Design review of an antibody Fv against a YruB-family glutaredoxin-like protein

The starting design was an antibody Fv whose heavy chain (HC) and light chain (LC) met a helix and neighbouring loops of a YruB-family glutaredoxin-like protein from Eubacteriales. Every structure and binding outcome here was computed, and none was measured. Numbering runs sequentially along each chain rather than following an antibody scheme.

Target sequence: MIKVYSVEWCGPCNKVKKYLESKSIPYEAVIVADAKEDRDIVEQISGQRSVPVTTINDQVIIGFDKQKIDAALATLDK

Starting design: VH: EVQLVESGGGLVQPGKSLKLSCEASGFTFSSFTIHWVRQAPGRGLESVAYINDDGSSTKYADAVKGRFTVSRDNAKNLLFLQMNILKSEDTAMYYCARYQLNSHYWGQGTMVTVSS VL: DIQMTQSPSSLPASLGDRVTINCQASQDIGNFLNWYQQKPGKAPKLLIYYASRLADGVPSRFSGSGSGRDSSFTISSLESEDIGSYYCQQRHNGQATFGPGTKLEIK

The predicted pose of the binder on its target:
Amino acid sequence: MIKVYSVEWCGPCNKVKKYLESKSIPYEAVIVADAKEDRDIVEQISGQRSVPVTTINDQVIIGFDKQKIDAALATLDK
Amino acid sequence: EVQLVESGGGLVQPGKSLKLSCEASGFTFSSFTIHWVRQAPGRGLESVAYINDDGSSTKYADAVKGRFTVSRDNAKNLLFLQMNILKSEDTAMYYCARYQLNSHYWGQGTMVTVSS
Amino acid sequence: DIQMTQSPSSLPASLGDRVTINCQASQDIGNFLNWYQQKPGKAPKLLIYYASRLADGVPSRFSGSGSGRDSSFTISSLESEDIGSYYCQQRHNGQATFGPGTKLEIK
Repeated sequence: MIKVYSVEWCGPCNKVKKYLESKSIPYEAVIVADAKEDRDIVEQISGQRSVPVTTINDQVIIGFDKQKIDAALATLDK
Repeated sequence: EVQLVESGGGLVQPGKSLKLSCEASGFTFSSFTIHWVRQAPGRGLESVAYINDDGSSTKYADAVKGRFTVSRDNAKNLLFLQMNILKSEDTAMYYCARYQLNSHYWGQGTMVTVSS
Repeated sequence: DIQMTQSPSSLPASLGDRVTINCQASQDIGNFLNWYQQKPGKAPKLLIYYASRLADGVPSRFSGSGSGRDSSFTISSLESEDIGSYYCQQRHNGQATFGPGTKLEIK
């Protein structure tokens, strides 16, 4: 239900993962290619190729954005 | 709020040129692939062109290849479509659009009419 | 380049009918297929994304299915407000190609 598209050495990606972990929220880490041009799945989901990209019930959050993550998390029980 | 606003449409004669603009706001424009889509009166939707985040990759529909050029000015949040050697079949409403998984953002469109 | 086809091109139907529109891609697009409704003079409205997922605020009588090259869109019981044109769109690549459309008319 929650996925984090990331590369292994991405600082902002780790911030997203640690933020979700601090809230005890399970997620799937989806590792994508190091080169932006090889990240077709990230483009297909978000319209751009930078990571992290987080999906929460198909809501798309680009980058480490606590406000948008919190807003999307609030919709999970609806 | 994500907003896309097209401008520059109008009446032009065949063989002439016209440049369309799309002004973006409410998102980090420079990070996104942006699309031009058109619809001739009474006809279906047609993807015309797209341009990636820094402008290094562009694509065109076969019908406009060699005549249209898409470009962007990321400092000004502007997308452009230079339309050369216009033909009557280019008559359409032109939209700029940004896509993501569960939502799409379209402008209101700008009408281009190519007529003698 | 990915080419999209749709059938039928025109579809007269009666209120309460189950309506099905088909879409075919020239190559495998996985589940990256959308369905749009367009009313005359209006911008397109997203109904279905990721082949089968209902967009926010869209009535449950609309549904989508399929993957790969073949997808379908169904209205379970046609209502008068469903008149309009329907388009599939692939999002597998940046071309984001639309199908040619289906005009849905109430008899």

Along the target helix, LC F32 rested against I41 and Q44, LC R91 and LC H92 hydrogen-bonded to Q44, and HC T33 bonded to E43. HC L101 lay between target I45 and the loop residue D58, which was also held by HC N102, LC Y49 and LC R53. HC F32 covered target Q48 and I62, and HC D53 formed a salt bridge with target K36. Each mutant was built on the incumbent, the best design up to that point, and compared with it.

HC T33F, in CDR-H1, replaced a threonine that hydrogen-bonded to target E43 and, backbone to backbone, to G47. What followed for predicted binding was no net effect, so the incumbent stayed. The phenylalanine kept the backbone bond and spread over target E43, G47, Q48 and R49, while LC R91 gained a salt bridge to E43. These gains may have offset the lost hydroxyl bond.

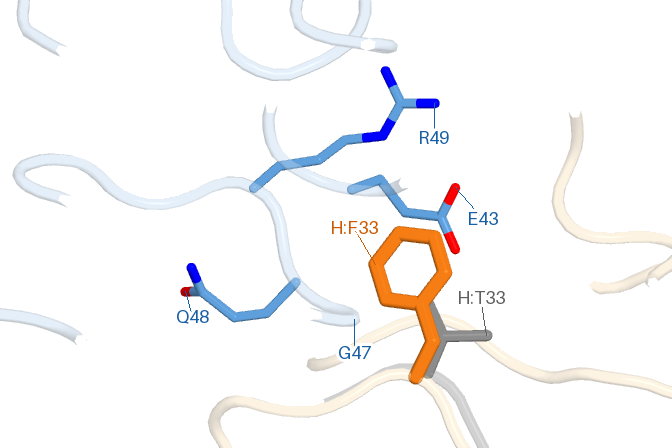
HC T33F is shown with the old side chain in gray, the new one in orange, and target E43, G47, Q48 and R49 in blue. Here and below, any dashes link polar atoms that lie close in one sampled model; the discussion ignores those that don't recur across predictions.

HC N102T altered a CDR-H3 asparagine that bonded to the backbone of target D58. Per the model, binding moved sharply downward, and the mutant could not be placed reliably on the target. Threonine is also polar, but its shorter, branched side chain probably could not reproduce the amide's bond.

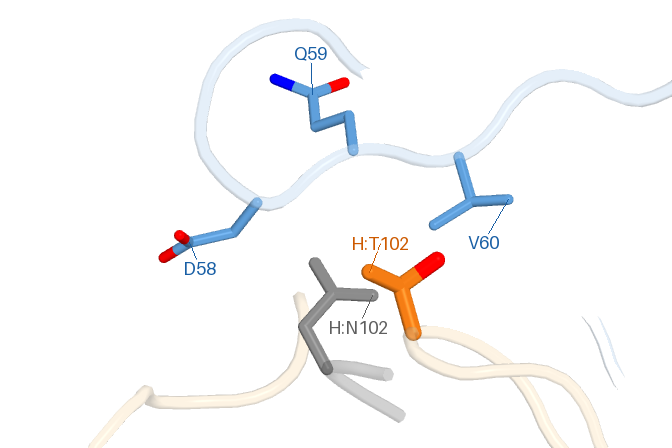
HC N102T is shown beside target D58, Q59 and V60.

LC F32T removed the CDR-L1 ring that rested on target I41 and Q44. This change tended to worsen predicted binding, and it left the binding geometry uncertain. A small polar residue would be expected to cover much less of the helix face.

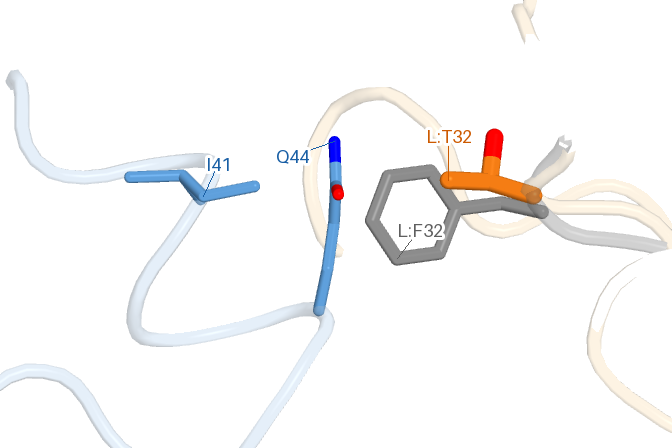
LC F32T is shown with target I41 and Q44.

HC S31V changed a CDR-H1 serine that only grazed target Q48. By the model's reckoning, the mutant was about as good a binder as the incumbent, and it was not kept. Valine likewise only brushed Q48, apparently adding little. Elsewhere, LC N93 settled against target D40, while LC R91 and LC H92 lost their bonds to Q44.

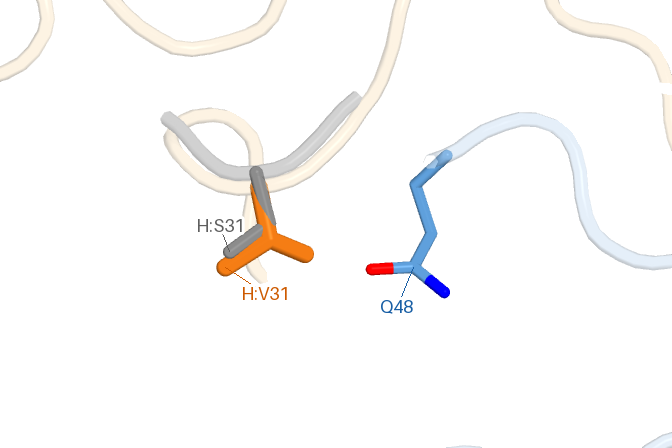
HC S31V is shown near target Q48.

LC Q95R changed a CDR-L3 glutamine that had no lasting contact with the target. With it in place, the incumbent was outperformed in predicted binding, and the mutant took over. The arginine made no lasting contact either, but HC Y50 now leaned on and hydrogen-bonded to target E43, and LC R91 lay against Q44. The benefit was presumably indirect, through loop positioning or added positive charge facing an acidic site.

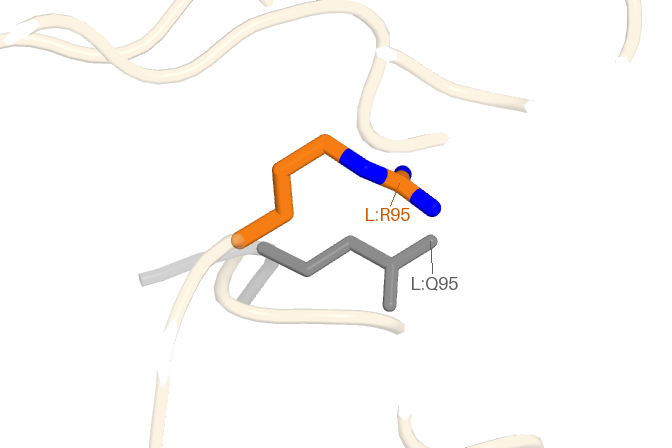
LC Q95R is shown with no target residue close enough to draw.

LC F32Y+R53L changed both the ring, which now covered target I41, Q44 and I45, and the CDR-L2 arginine that formed a salt bridge with target D58. Predicted binding was far down against the incumbent, and no dependable complex emerged. Leucine cannot pair with a carboxylate, and tyrosine may have pushed a hydroxyl into a largely nonpolar contact. Either could have been responsible.

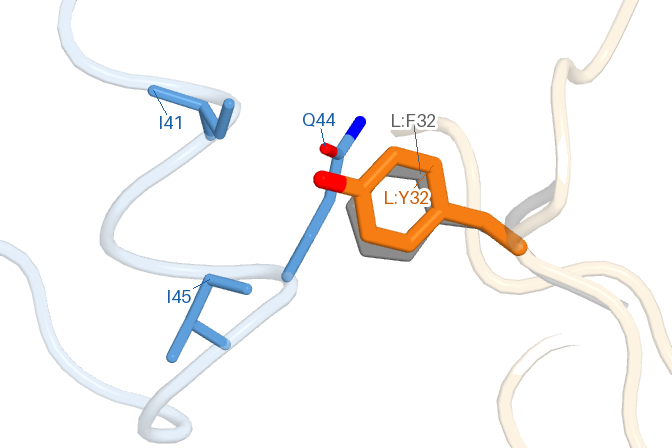
LC F32Y is shown against target I41, Q44 and I45.

LC R91N+N93H altered CDR-L3, where R91 bonded to the backbone of target E43 and Q44 and lay along Q44, and N93 just reached target D40. The predicted consequence was severe impairment, with no trustworthy placement on the target. Losing the arginine's reach and charge was a plausible cause, although the histidine was not tested separately.

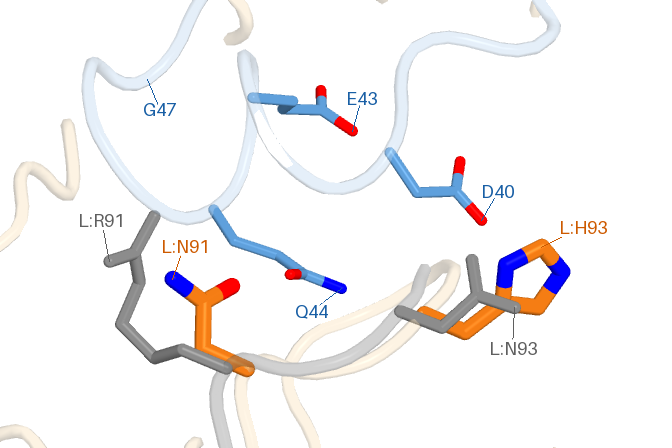
LC R91N+N93H is shown with target D40, E43, Q44 and G47.

HC Y99R+N102Q replaced a CDR-H3 tyrosine that skimmed target S46 and G47, along with the asparagine bonded to the target D58 backbone. In the model, binding moved steeply downward and the docking was unresolved. Glutamine retains the amide but carries it farther out, which may have spoiled the bond. The arginine could equally have disturbed the loop.

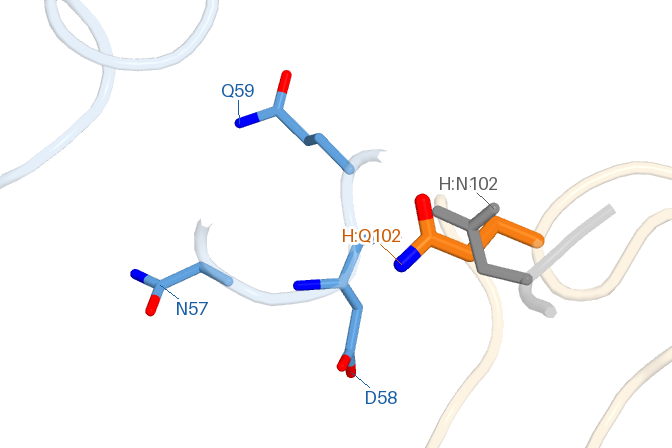
HC N102Q, laid onto the earlier design's pose, is shown with target N57, D58 and Q59.

LC F32L put an aliphatic side chain in place of the ring spanning target I41, Q44 and I45. The change greatly worsened predicted binding. Leucine touched Q44 but reached neither isoleucine. Hydrophobicity alone thus seemed insufficient here, and the breadth of the flat ring probably mattered.

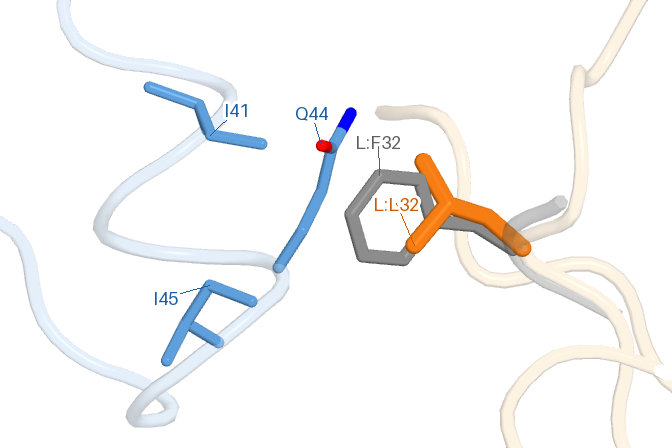
LC F32L is shown against target I41, Q44 and I45.

LC F32L+H92Y combined the same replacement of that ring with a change to the histidine whose backbone bonded to target Q44. The model reckoned this mutant a far weaker binder than the incumbent. Leucine again contacted only Q44, and the tyrosine preserved the backbone bond. LC F32L alone had been enough for a large predicted loss, and the tyrosine did not rescue it.

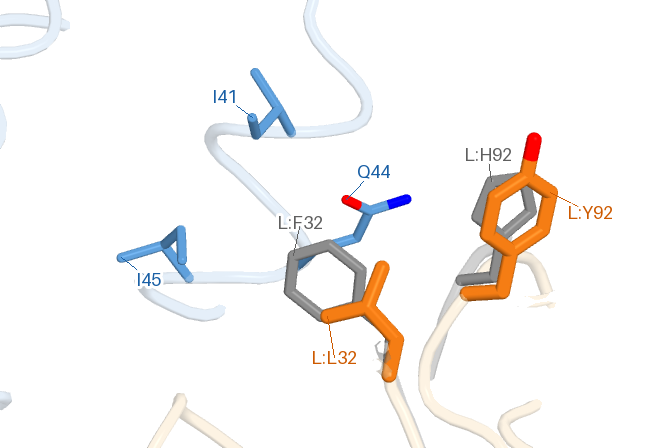
LC F32L+H92Y is shown with target I41, Q44 and I45.

HC F32L together with LC H92W changed the CDR-H1 ring lying over target G47, Q48 and I62, and the histidine backbone-bonded to target Q44. The incumbent remained the better predicted binder. Tryptophan kept the backbone bond, but leucine lost I62. HC Q100 gained a bond to the target S46 backbone and HC N102 drew against D58, while HC T33 and LC R91 no longer nestled against E43 and Q44, respectively. Uncovering I62 was a likely cost, though neither change was isolated.

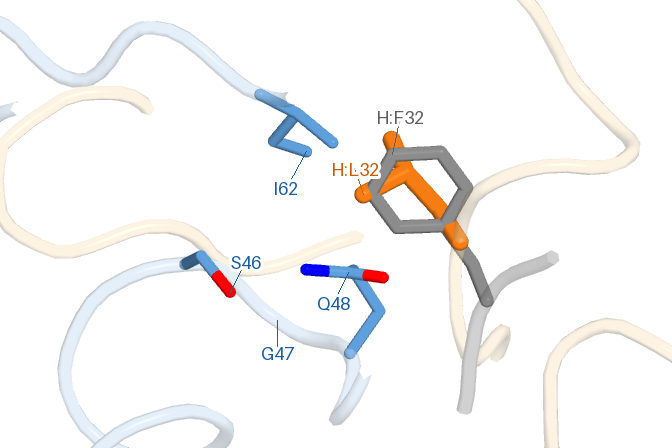
HC F32L is shown with target S46, G47, Q48 and I62.

HC Y99L together with LC Y49K replaced the tyrosine skimming target S46 and G47 and the framework tyrosine that lay against and hydrogen-bonded to target D58. Computed binding was far down, and the model found no convincing arrangement. Lysine might in principle pair with D58, but it lacks the ring's flat surface. The leucine may also have reshaped CDR-H3, so the cause stayed open.

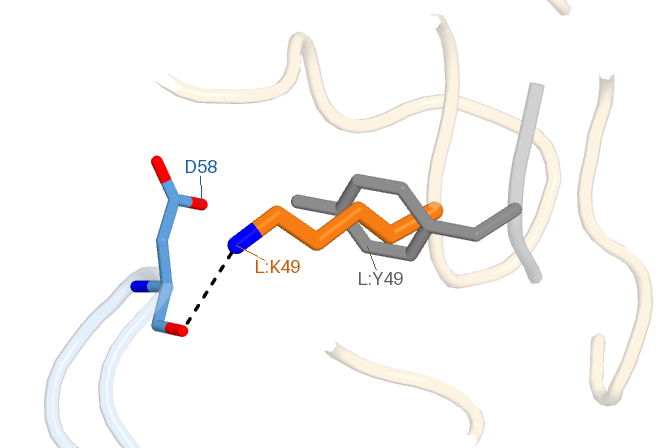
LC Y49K is shown beside target D58.

HC S31I+T33S changed the serine grazing target Q48 and the threonine that touched and bonded to target E43 and shared a backbone bond with G47. What followed was an enhancement of predicted binding, and this mutant became the incumbent, carrying LC Q95R with it. Isoleucine made fuller contact with Q48, and serine kept the threonine's hydrogen bonds, although LC R91 lost its bond to the E43 backbone. Extra nonpolar contact at HC 31 could explain the gain, since isoleucine reaches farther than the valine tried earlier, but the serine may have contributed.

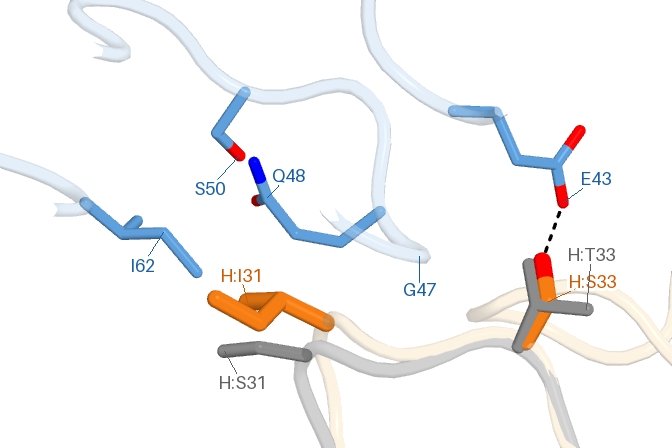
HC S31I+T33S is shown with target E43, G47, Q48, S50 and I62.

HC L101M changed the CDR-H3 leucine that sat against target I45 and D58 and bonded backbone to backbone with I45. Per the model, binding moved downward. Methionine retained all these contacts, so they did not explain the loss. Its more flexible, unbranched chain may have fitted less snugly.

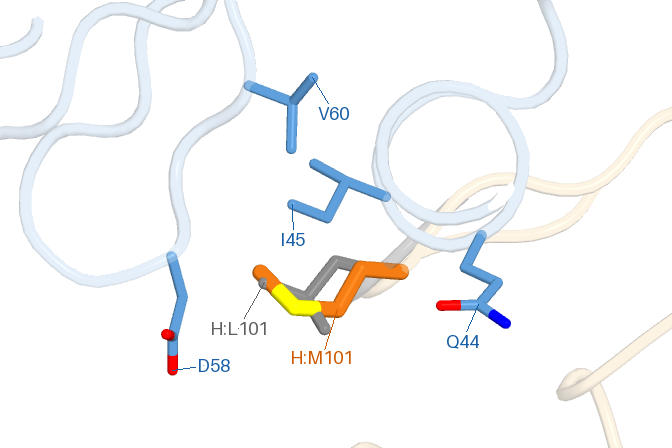
HC L101M is shown with target Q44, I45, D58 and V60.

HC S33A removed the hydroxyl that bonded to target E43, at a residue also backbone-bonded to G47. This tended to leave predicted binding alone, and the incumbent kept its serine. Alanine lost the E43 bond and retained the one to G47. The hydroxyl therefore seemed dispensable, perhaps because HC Y50 also engaged E43.

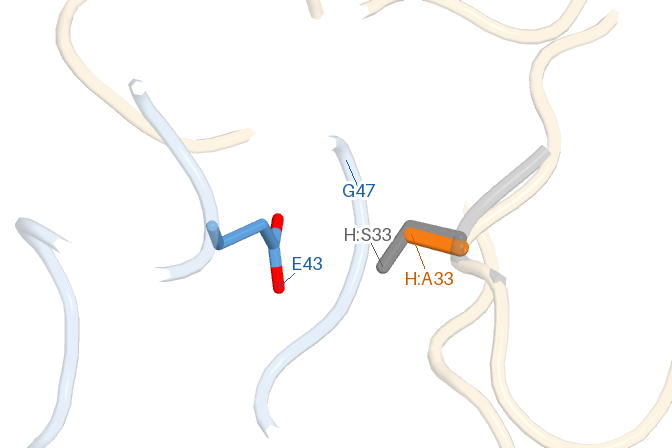
HC S33A is shown with target E43 and G47.

HC I31S+S33Y undid the isoleucine resting on target Q48 and enlarged the serine bonded to target E43 and G47. By the model's reckoning, the mutant was a weaker binder than the incumbent. The restored serine only brushed Q48. Tyrosine lost the E43 bond but kept the G47 bond, covered E43, Q48 and R49, and hydrogen-bonded to R49, while LC R91 regained its bond to the E43 backbone. Since HC 33 had tolerated both phenylalanine and alanine, losing the isoleucine was the likelier cause, though this was not tested alone.

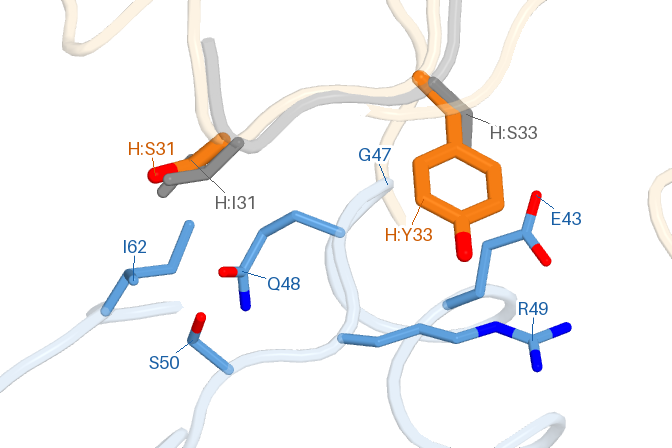
HC I31S+S33Y is shown with target E43, G47, Q48, R49, S50 and I62.

HC N102P replaced the asparagine bonded to the backbone of target D58. With proline there, the incumbent was by far the better predicted binder, and the mutant had no well-defined position on the target. Proline cannot donate a hydrogen bond and restricts the backbone, so it probably removed the bond and may have distorted CDR-H3 too.

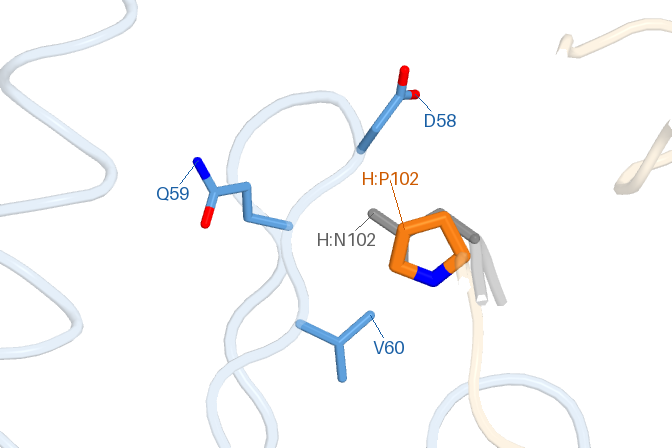
HC N102P is shown beside target D58, Q59 and V60.

LC I29T changed a CDR-L1 isoleucine that had no persistent contact with the target. Predicted binding was up against the incumbent, and the change was kept. Threonine also stayed clear of the target. The backbones of LC R91 and LC N93 gained bonds to target Q44 and D40, respectively, while LC H92 lost its Q44 bond and HC I31 came away from Q48. A small shift of the light-chain loops could account for the gain, but the contacts did not establish a cause.

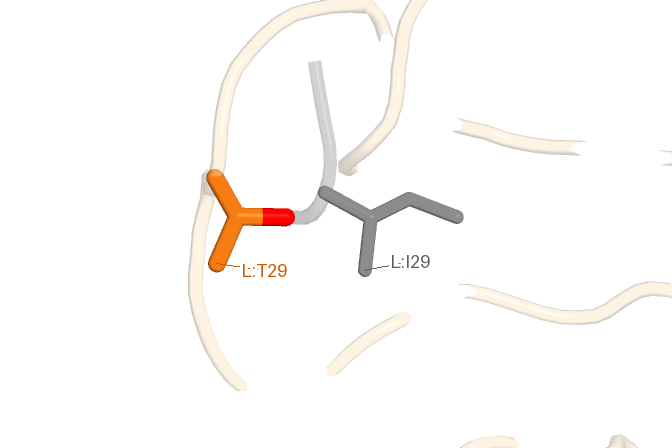
LC I29T is shown with no target residue near enough to draw.

The best design overall carried HC S31I+T33S and LC I29T+Q95R. It was predicted to bind far better than the start, and its interface was modelled with confidence. In that complex, HC I31 lay against target I62, alongside HC F32.

Final design: VH: EVQLVESGGGLVQPGKSLKLSCEASGFTFSIFSIHWVRQAPGRGLESVAYINDDGSSTKYADAVKGRFTVSRDNAKNLLFLQMNILKSEDTAMYYCARYQLNSHYWGQGTMVTVSS VL: DIQMTQSPSSLPASLGDRVTINCQASQDTGNFLNWYQQKPGKAPKLLIYYASRLADGVPSRFSGSGSGRDSSFTISSLESEDIGSYYCQQRHNGRATFGPGTKLEIK

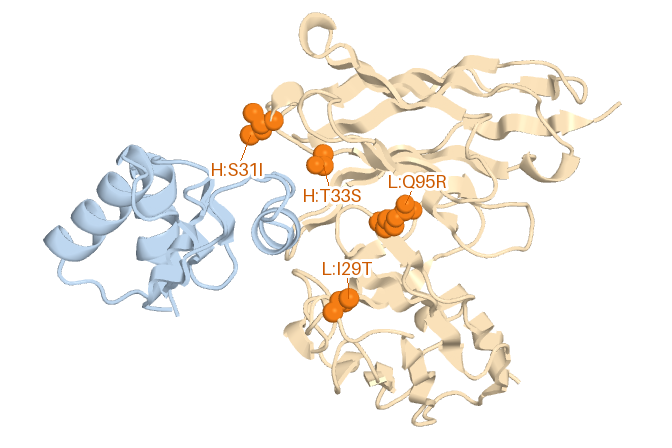
The whole final complex is shown with the target in pale blue, the binder in pale orange, and the side chains that differ from the start as orange spheres.

The predictions favored a binder that held both the target helix and the loop at D58. Phenylalanine at LC 32 was the preferred cover for target I41, Q44 and I45, and leucine at HC 101 suited the surface between I45 and D58. Asparagine at HC 102 was favored for reaching the D58 backbone, as every mutant that replaced it fared far worse. Tyrosine at LC 49 and arginine at LC 53 beside D58, and arginine at LC 91 beside Q44, also looked worth keeping, although they were only changed in pairs.

Around target Q48 and I62, the predictions leaned toward large nonpolar side chains, with isoleucine at HC 31 and phenylalanine at HC 32, again on paired evidence. HC 33 accepted small or aromatic residues and kept its backbone bond to target G47 throughout, while HC Y50 offered a hydroxyl to target E43. Arginine at LC 95 and threonine at LC 29 were favored despite lying off the contact surface. The predictions argued against shrinking the ring at LC 32, disturbing the residues around target D58, and assuming that a similar side chain, such as methionine for leucine, would serve equally well.